The target is a tetratricopeptide repeat protein from Fusobacterium: MAANYEKMGDYENAAKYYFKVITEENRRDTWIYKKAGAVFKKIGKYVEALDCYKKAKEFNGKNSSKEIDAEIAWLERKMK

The starting binder is an antibody Fv: VH: EVQLVESGGGLVQPGGSLRLSCAASGFGILKLYIHWVRQAPGKGLEWVASILSFFGSKYYADSVKGRFTISADTSKNTAYLQMNSLRAEDTAVYYCARQKFGLEIDYWGQGTLVTVSS VL: DIQMTQSPSSLSASVGDRVTITCRASQSILNDLAWYQQKPGKAPKLLIYSASSLQSGVPSRFSGSRSGTDFTLTISSLQPEDFATYYCQQYYMYPYTFGQGTKVEIK

A model of the two together, with the target as the first chain:
């Protein structure tokens, strides 16, 4: 469902769908939070994007991700 | 019916502490932001803090960082603002407000007055 | 921090007047701008969100518009219940910030 919205360029509905999946299915994996973060960032919802990426980092556990860290840093700098 | 009811305000001396409560009904607070926004007497509105319980996210205004702690108990459907090291400039009506993820602030409580005075 | 510069600070108007209140953001906030109405002793009430969208239950005489970082609240025909203080607020990024308010008073 969300991939179809993204392919269509309907990022606002993609964002809604990702958040729905995360909260209703109680998803606890890095991938879904990264996808949601990217889509919220694309539509200029930076607070929401930051929340998603921080959660992605939490679920990544001890594994580092330069991508996730870079997104968090960019978003935090934007909100400075 | 959507309601937010603040409580816990009162008169406190500088350096003192208070805990404010924001009891929600008609909706669950788990998946949305709860904000605290204050208004000094005769003044404008100032955002204070935010929580999104599902994500464990908390944010604070610089003016309160280190002194105030926002929290929530989703089993009681209630958010809290623990205010420590209170100063005269913290005197205000404190409102709680909700914001659905990705949307706007759409509901405000009635407010609770905090007066910090010698 | 994003500063919201609201003008005027106050205005006097008569019932039936067209009232315009402006808000300027110190940087781009896209459409993440809300307008609130507040009456003495009461909580703020949402009028406009996303710069121009009318909140459910708000009379159609209220409207919002955006030109770049300049935002406008318009009341097309002021009614007795519209005498209040109005605030703009950006919710683009933390800290969320408000304009200083515009008090609309009866002439």
């Amino acid at each position: 469902m969300a991939a179809n919205y993204e392919k269509m360029g309907d990022y606002e509905n993609a964002a809604k769908y990702y958040f729905k999946v995360i909260t209703e299915e109680n998803r606890r994996d890095t991938w879904i939070y990264k996808k949601a973060g990217a889509v919220f960032k694309k539509i200029g919802k930076y607070v929401e994007a930051l929340d998603c990426y921080k959660k992605a980092k939490e679920f990544n556990g001890k594994n580092s991700s330069k991508e996730i860290d870079a997104e968090i840093a960019w978003l935090e700098r934007k909100m400075k | 019916e959507v309601q937010l009811v603040e409580s816990g305000g009162g008169l406190v001396q500088p350096g003192g502490s208070l805990r404010l409560s924001c009891a929600a009904s008609g909706f669950g607070i788990l998946k949305l932001y709860i904000h605290w926004v204050r208004q000094a007497p005769g003044k404008g509105l100032e955002w204070v803090a935010s929580i999104l319980s599902f994500f464990g996210s908390k944010y604070y205004a610089d003016s309160v960082k280190g002194r105030f702690t926002i929290s929530a108990d989703t089993s009681k459907n209630t958010a809290y603002l623990q205010m420590n090291s209170l100063r005269a400039e913290d005197t205000a009506v404190y409102y709680c407000a909700r914001q659905k993820f990705g949307l706007e602030i759409d509901y405000w409580g009635q407010g609770t007055l905090v007066t910090v005075s010698s | 921090d994003i500063q919201m510069t609201q003008s005027p600070s106050s205005l006097s108007a008569s019932v039936g007047d067209r009232v315009t209140i402006t808000c300027r953001a110190s940087q781009s906030i896209l459409n993440d701008l809300a307008w609130y109405q507040q009456k003495p002793g009461k909580a703020p009430k949402l009028l406009i969100y996303s710069a121009s969208s009318l909140q459910s239950g708000v009379p159609s005489r209220f409207s919002g518009s955006r030109s770049g970082t300049d935002f406008t609240l318009t009341i097309s025909s002021l009614q007795p219940e519209d005498f209040a203080t109005y605030y703009c607020q950006q919710y683009y990024m933390y800290p969320y910030t408000f304009g200083q308010g515009t008090k609309v008073e009866i002439k």

Binder residues are marked VH or VL, all others belong to the target, and numbering is sequential along each chain. The site is mostly helical. VH covers a hydrophobic patch around F19, I22 and F40 and hydrogen-bonds to the acidic E48 and D51. VL meets the G44–K45 loop, the adjoining Y46 and V47, and K78 and M79.

All structures and binding effects here are computed estimates that experiments would have to confirm. Each variant is made from the best design so far, called the working design, and compared with it.

## VH K31S

VH K31, in CDR-H1, rests against target T23. What happens when it is shortened to serine?

The predicted effect is negative, and lysine stays. The variant cannot be placed reliably on the target, so its contacts are unknown. Serine may be too short to replace the packing supplied by lysine's hydrocarbon stem.

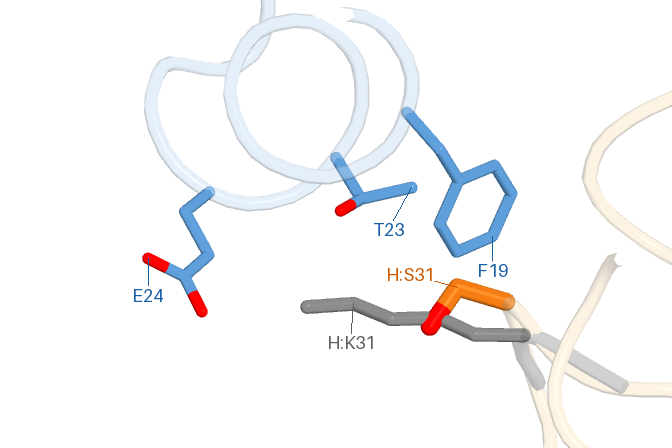
VH K31S near target F19, T23 and E24, with the old side chain gray, the new one orange and target residues blue. Dashes in these pictures mark polar contacts in a single prediction; the discussion ignores those that don't recur across predictions.

## VL Y92Q

In CDR-L3, VL Y92 packs against target Y46. How does glutamine fare in its place?

It is predicted to be very helpful, and this variant becomes the working design. VL Q92 still meets Y46 and hydrogen-bonds to the G44 backbone, while its own backbone bonds with those of Y46 and V47. VL M93 gains packing against Y46, though VL L30 loses its packing against G44. The slimmer, polar side chain probably lets the two backbones pair up.

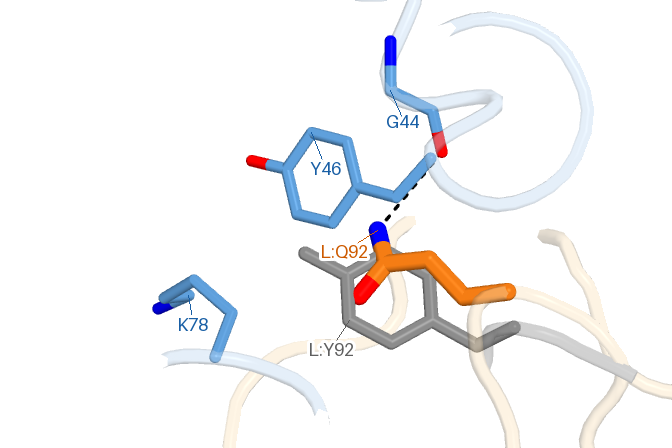
VL Y92Q with target G44, Y46 and K78.

## VH F101W and VL P95I

VH F101, in CDR-H3, nestles among target F19, F40, E48 and C52, while VL P95 only grazes M79. What follows from making them tryptophan and isoleucine?

The predicted effect is strongly negative, and neither is kept. No dependable binding arrangement emerges. Tryptophan may crowd the pocket, or losing proline may reshape CDR-L3, but the pair leaves the cause open.

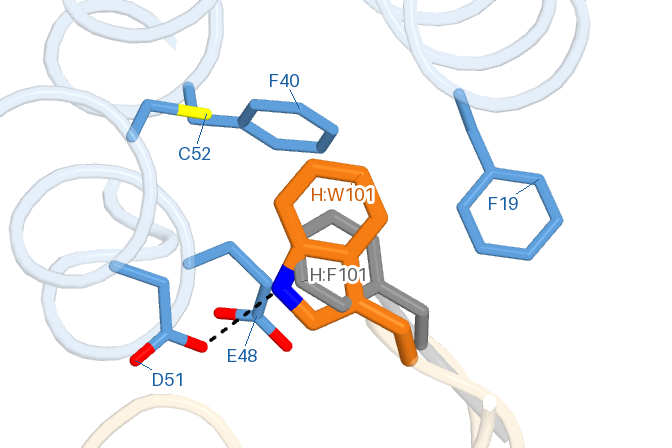
VH F101W among target F19, F40, E48, D51 and C52.

## VH F101L and VL Q27E

Suppose VH F101, in that same pocket, becomes leucine, and VL Q27, a CDR-L1 residue brushing target K78, becomes glutamate. What is the net result?

Together they are predicted to be harmful, so the working design stands. VL E27 forms a salt bridge with K78, but VH L101 retains only F19 and E48, losing F40 and C52. A partly emptied pocket plausibly costs more than the added charge pair returns.

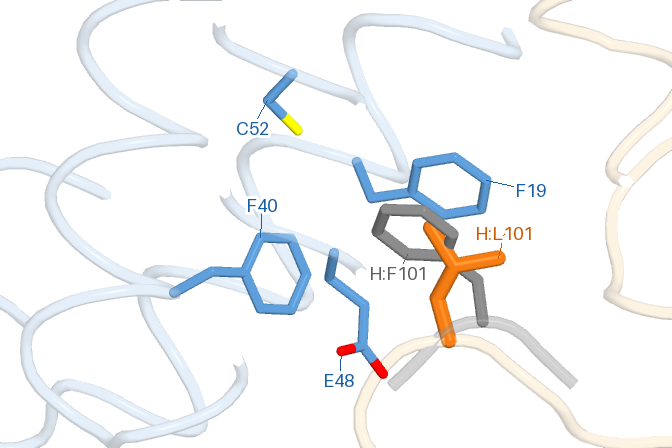
VH F101L with target F19, F40, E48 and C52.

## VH F101H

How does histidine alone compare with VH F101 against target F19, F40, E48 and C52?

This mutation is predicted to be very harmful and is dropped. The modelled complex is too uncertain to read, but a smaller, more polar ring probably substitutes poorly for phenylalanine in this largely hydrophobic pocket.

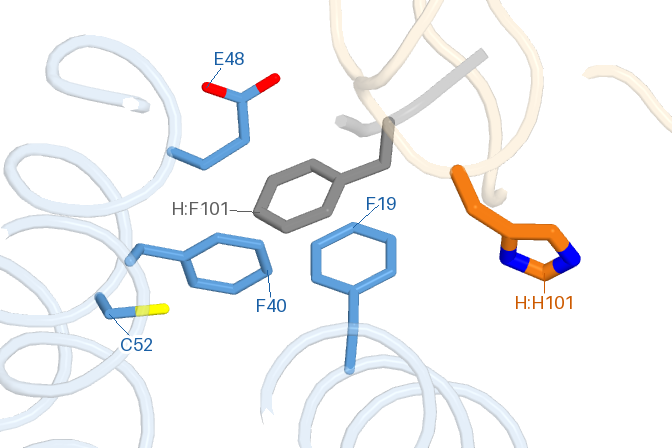
VH F101H beside target F19, F40, E48 and C52.

## VH L103I and VL Y94D

VH L103 in CDR-H3 scarcely reaches target E48, whereas VL Y94 in CDR-L3 lies against V47 and M79. What do isoleucine and aspartate, respectively, do here?

Their predicted effect is strongly negative, and both are discarded. There is no trustworthy structure to inspect. Placing a charge beside nonpolar V47 and M79 is a likely cost, although isoleucine's branching could also disturb CDR-H3.

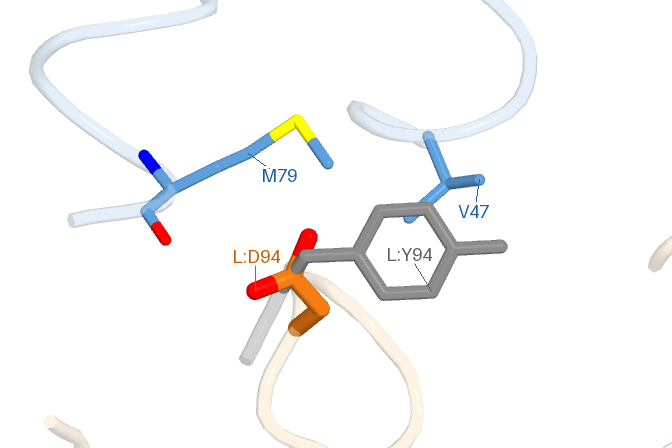
VL Y94D with target V47 and M79.

## VH S57V and VL D32T

VH S57 in CDR-H2 hydrogen-bonds to target D51, and VL D32 in CDR-L1 forms a salt bridge with K45. What if they become valine and threonine?

The predicted effect is positive, and both join the working design. The original bonds disappear, leaving VH V57 lightly touching D51 and K54, and VL T32 skimming I43, G44 and K45. Elsewhere, VH Q99 gains a hydrogen bond to E48, VH Y59 bonds to K54, and VH F55 packs against I22. The benefit seems to come from the surrounding interface settling differently, and neither mutation can be credited alone.

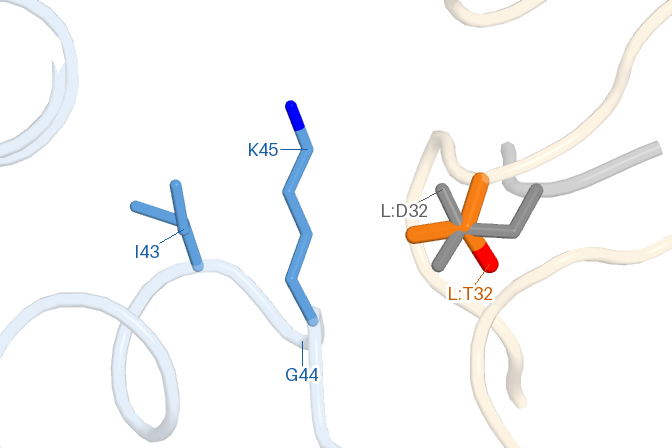
VL D32T beside target I43, G44 and K45.

## VH K100I and VH F101R

VH K100 leans on target F19, and VH F101 now contacts F19, I22, F40, E48 and C52. How does CDR-H3 fare with isoleucine and arginine at these positions?

The pair is predicted to be helpful and is carried forward. VH I100 makes no lasting target contact, and VH R101 lies outside the pocket, along K16 and K20. VH Y33 shifts its packing from V47 and D51 to F19 and E48, and VH L52 also reaches F19.

The interface apparently rearranges so that other residues cover F19, which may explain why phenylalanine is dispensable here. Arginine's new neighbours are lysines, so charge attraction to them cannot be the reason.

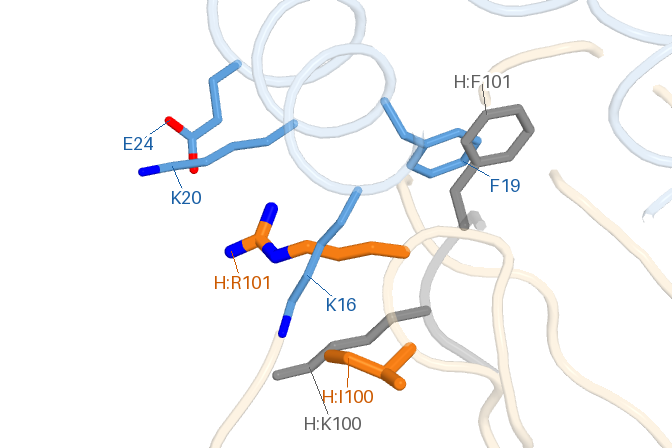
VH F101R and VH K100I near target K16, F19, K20 and E24, with the old binder laid onto the new pose.

## VH Q99Y and VH G102Y

In CDR-H3, VH Q99 hydrogen-bonds to target E48, and VH G102 sits at the fringe of F19, F40, K45 and E48. What comes of putting tyrosine at both?

The predicted effect is negative, leaving the working design unchanged. VH Y99 bonds to K45 instead, and VH Y102 packs against K16 and F19, while VH Y33 and VH L52 lose F19. The added bulk may displace better-fitting contacts.

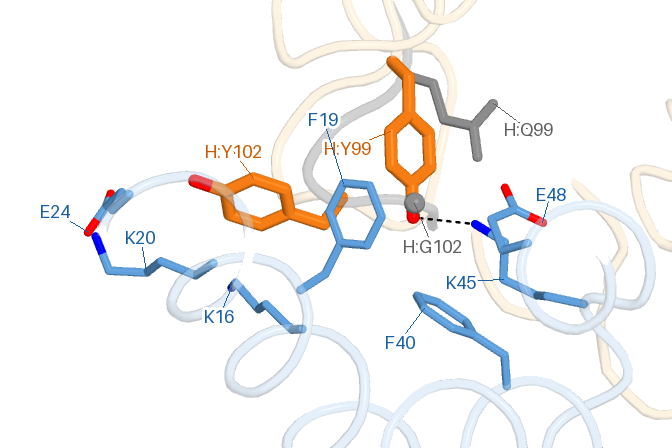
VH G102Y and VH Q99Y with target K16, F19, F40, K45 and E48.

## VH L52Y and VH Y59R

In CDR-H2, VH L52 touches target F19, while VH Y59 packs against V47 and D51 and hydrogen-bonds to the latter. How do tyrosine and arginine, respectively, compare?

They are predicted to be very harmful and are not adopted. VH R59 makes a salt bridge with D51 but gives up V47. VH Y52 still meets F19, yet VH Y33 and VH F55 lose it, and VH F54 loses T23. The salt bridge seems unable to repay such widespread loss of packing.

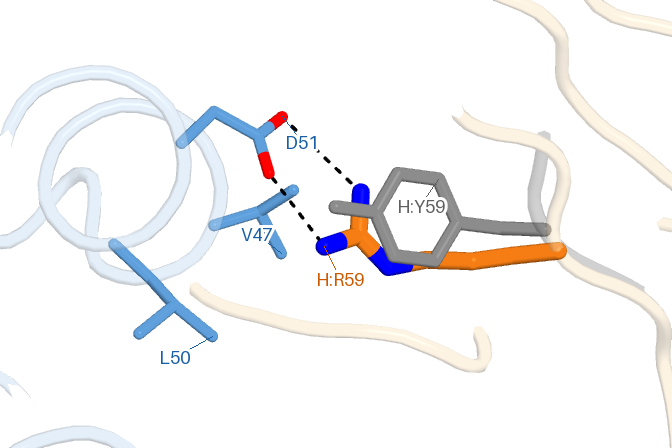
VH Y59R near target V47, L50 and D51.

## VH Y33F and VH R101K

VH Y33 in CDR-H1 contacts target F19 and E48 and hydrogen-bonds to D51, and VH R101 runs along K16 and K20. What happens with phenylalanine and lysine in their places?

A strongly negative effect is predicted, so both are set aside. The variant's placement is uncertain. Phenylalanine lacks the hydroxyl for bonding to D51, and lysine lacks arginine's broad, flat tip, so either conservative swap could be responsible.

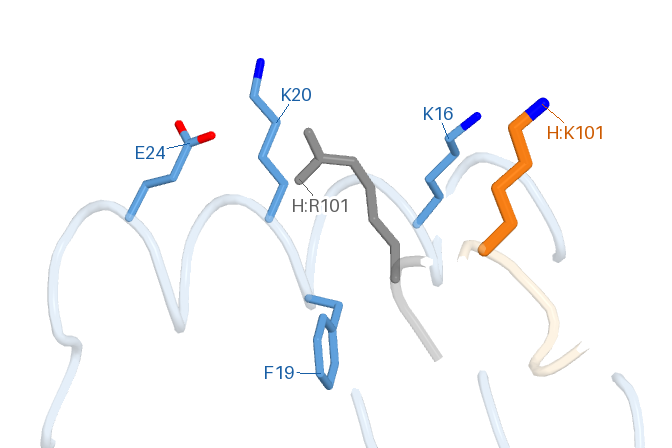
VH R101K near target K16, F19, K20 and E24, with the variant laid onto the earlier design's pose.

## VL L30Y

VL L30 in CDR-L1 makes only glancing contact with target K42, I43 and G44. What does tyrosine change?

The predicted effect is about neutral, and leucine remains. VL Y30 packs against I43, G44 and Y46 and hydrogen-bonds to Y46. These added contacts do not explain the lack of improvement.

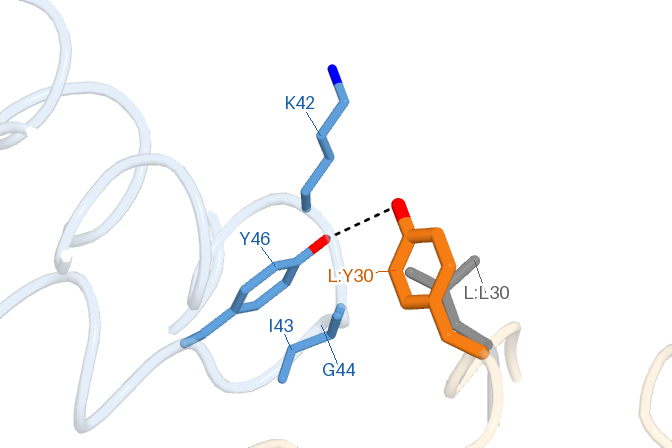
VL L30Y with target K42, I43, G44 and Y46.

## VL Y91A

VL Y91 in CDR-L3 packs against target K45 and hydrogen-bonds to it through the binder's backbone. What is the effect of trimming it to alanine?

The mutation is predicted to be harmless, but offers no clear gain and is not kept. The backbone bond survives, and VH L103 picks up packing against K45, which may offset the missing ring.

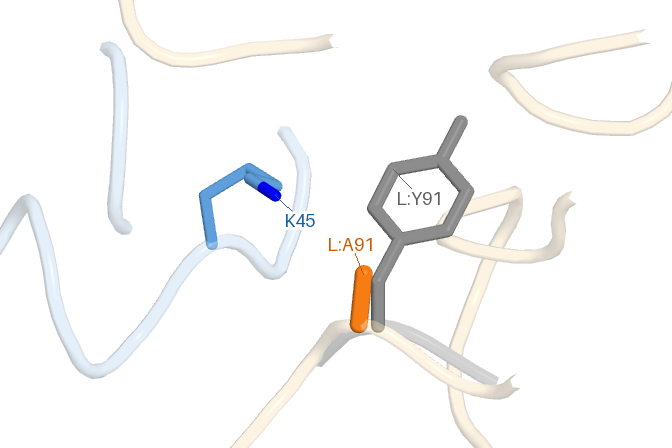
VL Y91A beside target K45.

## VH R101F and VL Q92Y

VH R101 contacts target K16 and K20, and VL Q92 packs against Y46 and pairs with its backbone. What if both return to their starting identities?

The double reversal is predicted to be very harmful and is rejected. VH F101 re-enters the pocket of F19, F40, E48 and C52, while VH Y33 and VH L52 lose F19. VL Y92 touches Y46 without the backbone pairing. Given the earlier result for VL Y92Q alone, undoing it probably accounts for part of the decline.

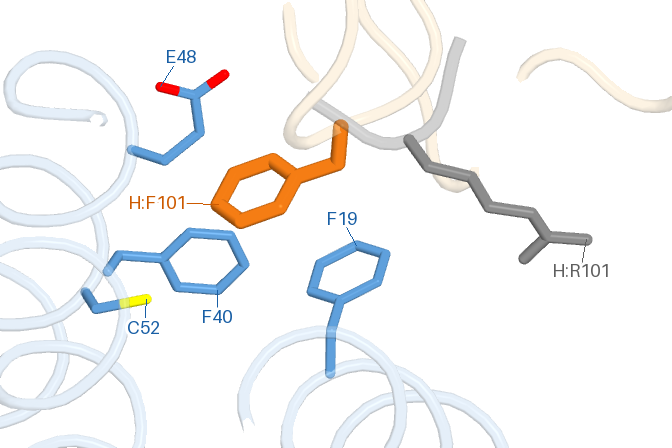
VH R101F among target F19, F40, E48 and C52, with the old binder laid onto the new pose.

## VL Y94Q

VL Y94 now rests against target V47. How does glutamine do there?

Essentially no change is predicted, and tyrosine stays. VL Q94 also packs against V47, so a ring appears unnecessary. If aspartate contributed to the earlier decline, its charge or shorter reach is a likelier cause than lost aromaticity.

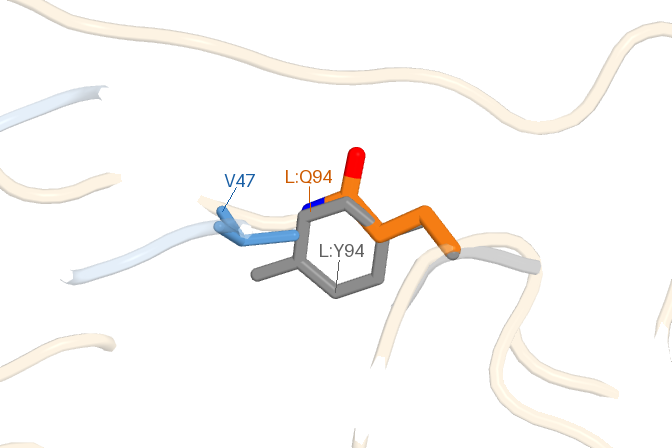
VL Y94Q next to target V47.

## VH F54W and VH G102L

VH F54 in CDR-H2 covers target I22, T23 and N26, and VH G102 just skirts F19, F40, K45 and E48. What results from substituting tryptophan and leucine?

The predicted effect is strongly negative, and neither is retained. VH W54 keeps I22 and T23 but loses N26. VH L102 presses against F19 and F40, while VH Y33 and VH L52 lose F19 and VH F55 loses C52. As with tyrosine, a bulky side chain at VH 102 may compete for F19, though neither variant tests this alone.

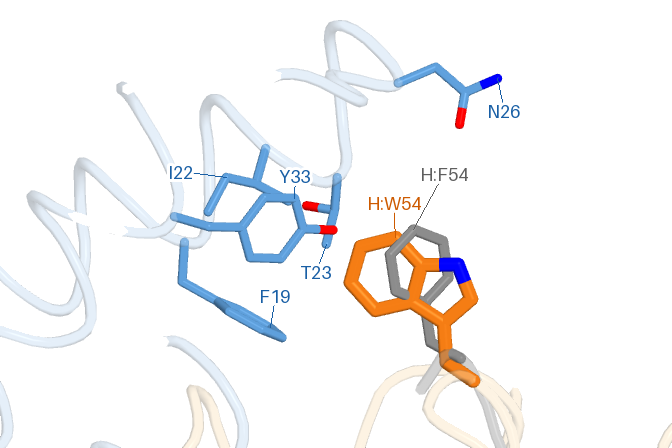
VH F54W with target F19, I22, T23, N26 and Y33.

## The resulting design

The best design overall carries VL Y92Q, VL D32T, VH S57V, VH K100I and VH F101R, whose combined predicted effect is strongly positive relative to the start: VH: EVQLVESGGGLVQPGGSLRLSCAASGFGILKLYIHWVRQAPGKGLEWVASILSFFGVKYYADSVKGRFTISADTSKNTAYLQMNSLRAEDTAVYYCARQIRGLEIDYWGQGTLVTVSS VL: DIQMTQSPSSLSASVGDRVTITCRASQSILNTLAWYQQKPGKAPKLLIYSASSLQSGVPSRFSGSRSGTDFTLTISSLQPEDFATYYCQQYQMYPYTFGQGTKVEIK

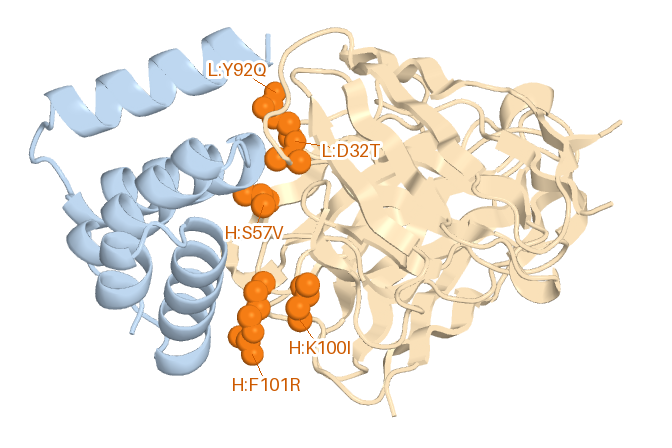
The whole final complex, with the target pale blue, the binder pale orange and side chains that differ from the start shown as orange spheres.

Against this target, the predictions favor close backbone contact around G44 to Y46, with glutamine at VL 92 as the clearest single gain. Nearby, VL M93 packs against Y46 and M79, VL 91 can bond to K45 without a large side chain, and VL 94 accepts tyrosine or glutamine against V47.

On the VH side, they favor aromatic and aliphatic cover for F19, I22 and T23, supplied by VH Y33, VH L52, VH F54 and VH F55, with the long VH K31 beside T23. Neutral hydrogen-bond donors suit the target's acids: VH Y33 and VH Y59 at D51, and VH Q99 at E48. At VH 101, phenylalanine beats histidine and seemingly leucine and tryptophan, but arginine lying along K16 and K20 does better when paired with VH I100. VH V57 and VL T32 are likewise supported only as a pair.

The predictions discourage trading established packing for a salt bridge and, on the evidence of paired mutations, adding bulk at VH 102, placing aspartate at VL 94 or removing the hydroxyl of VH Y33.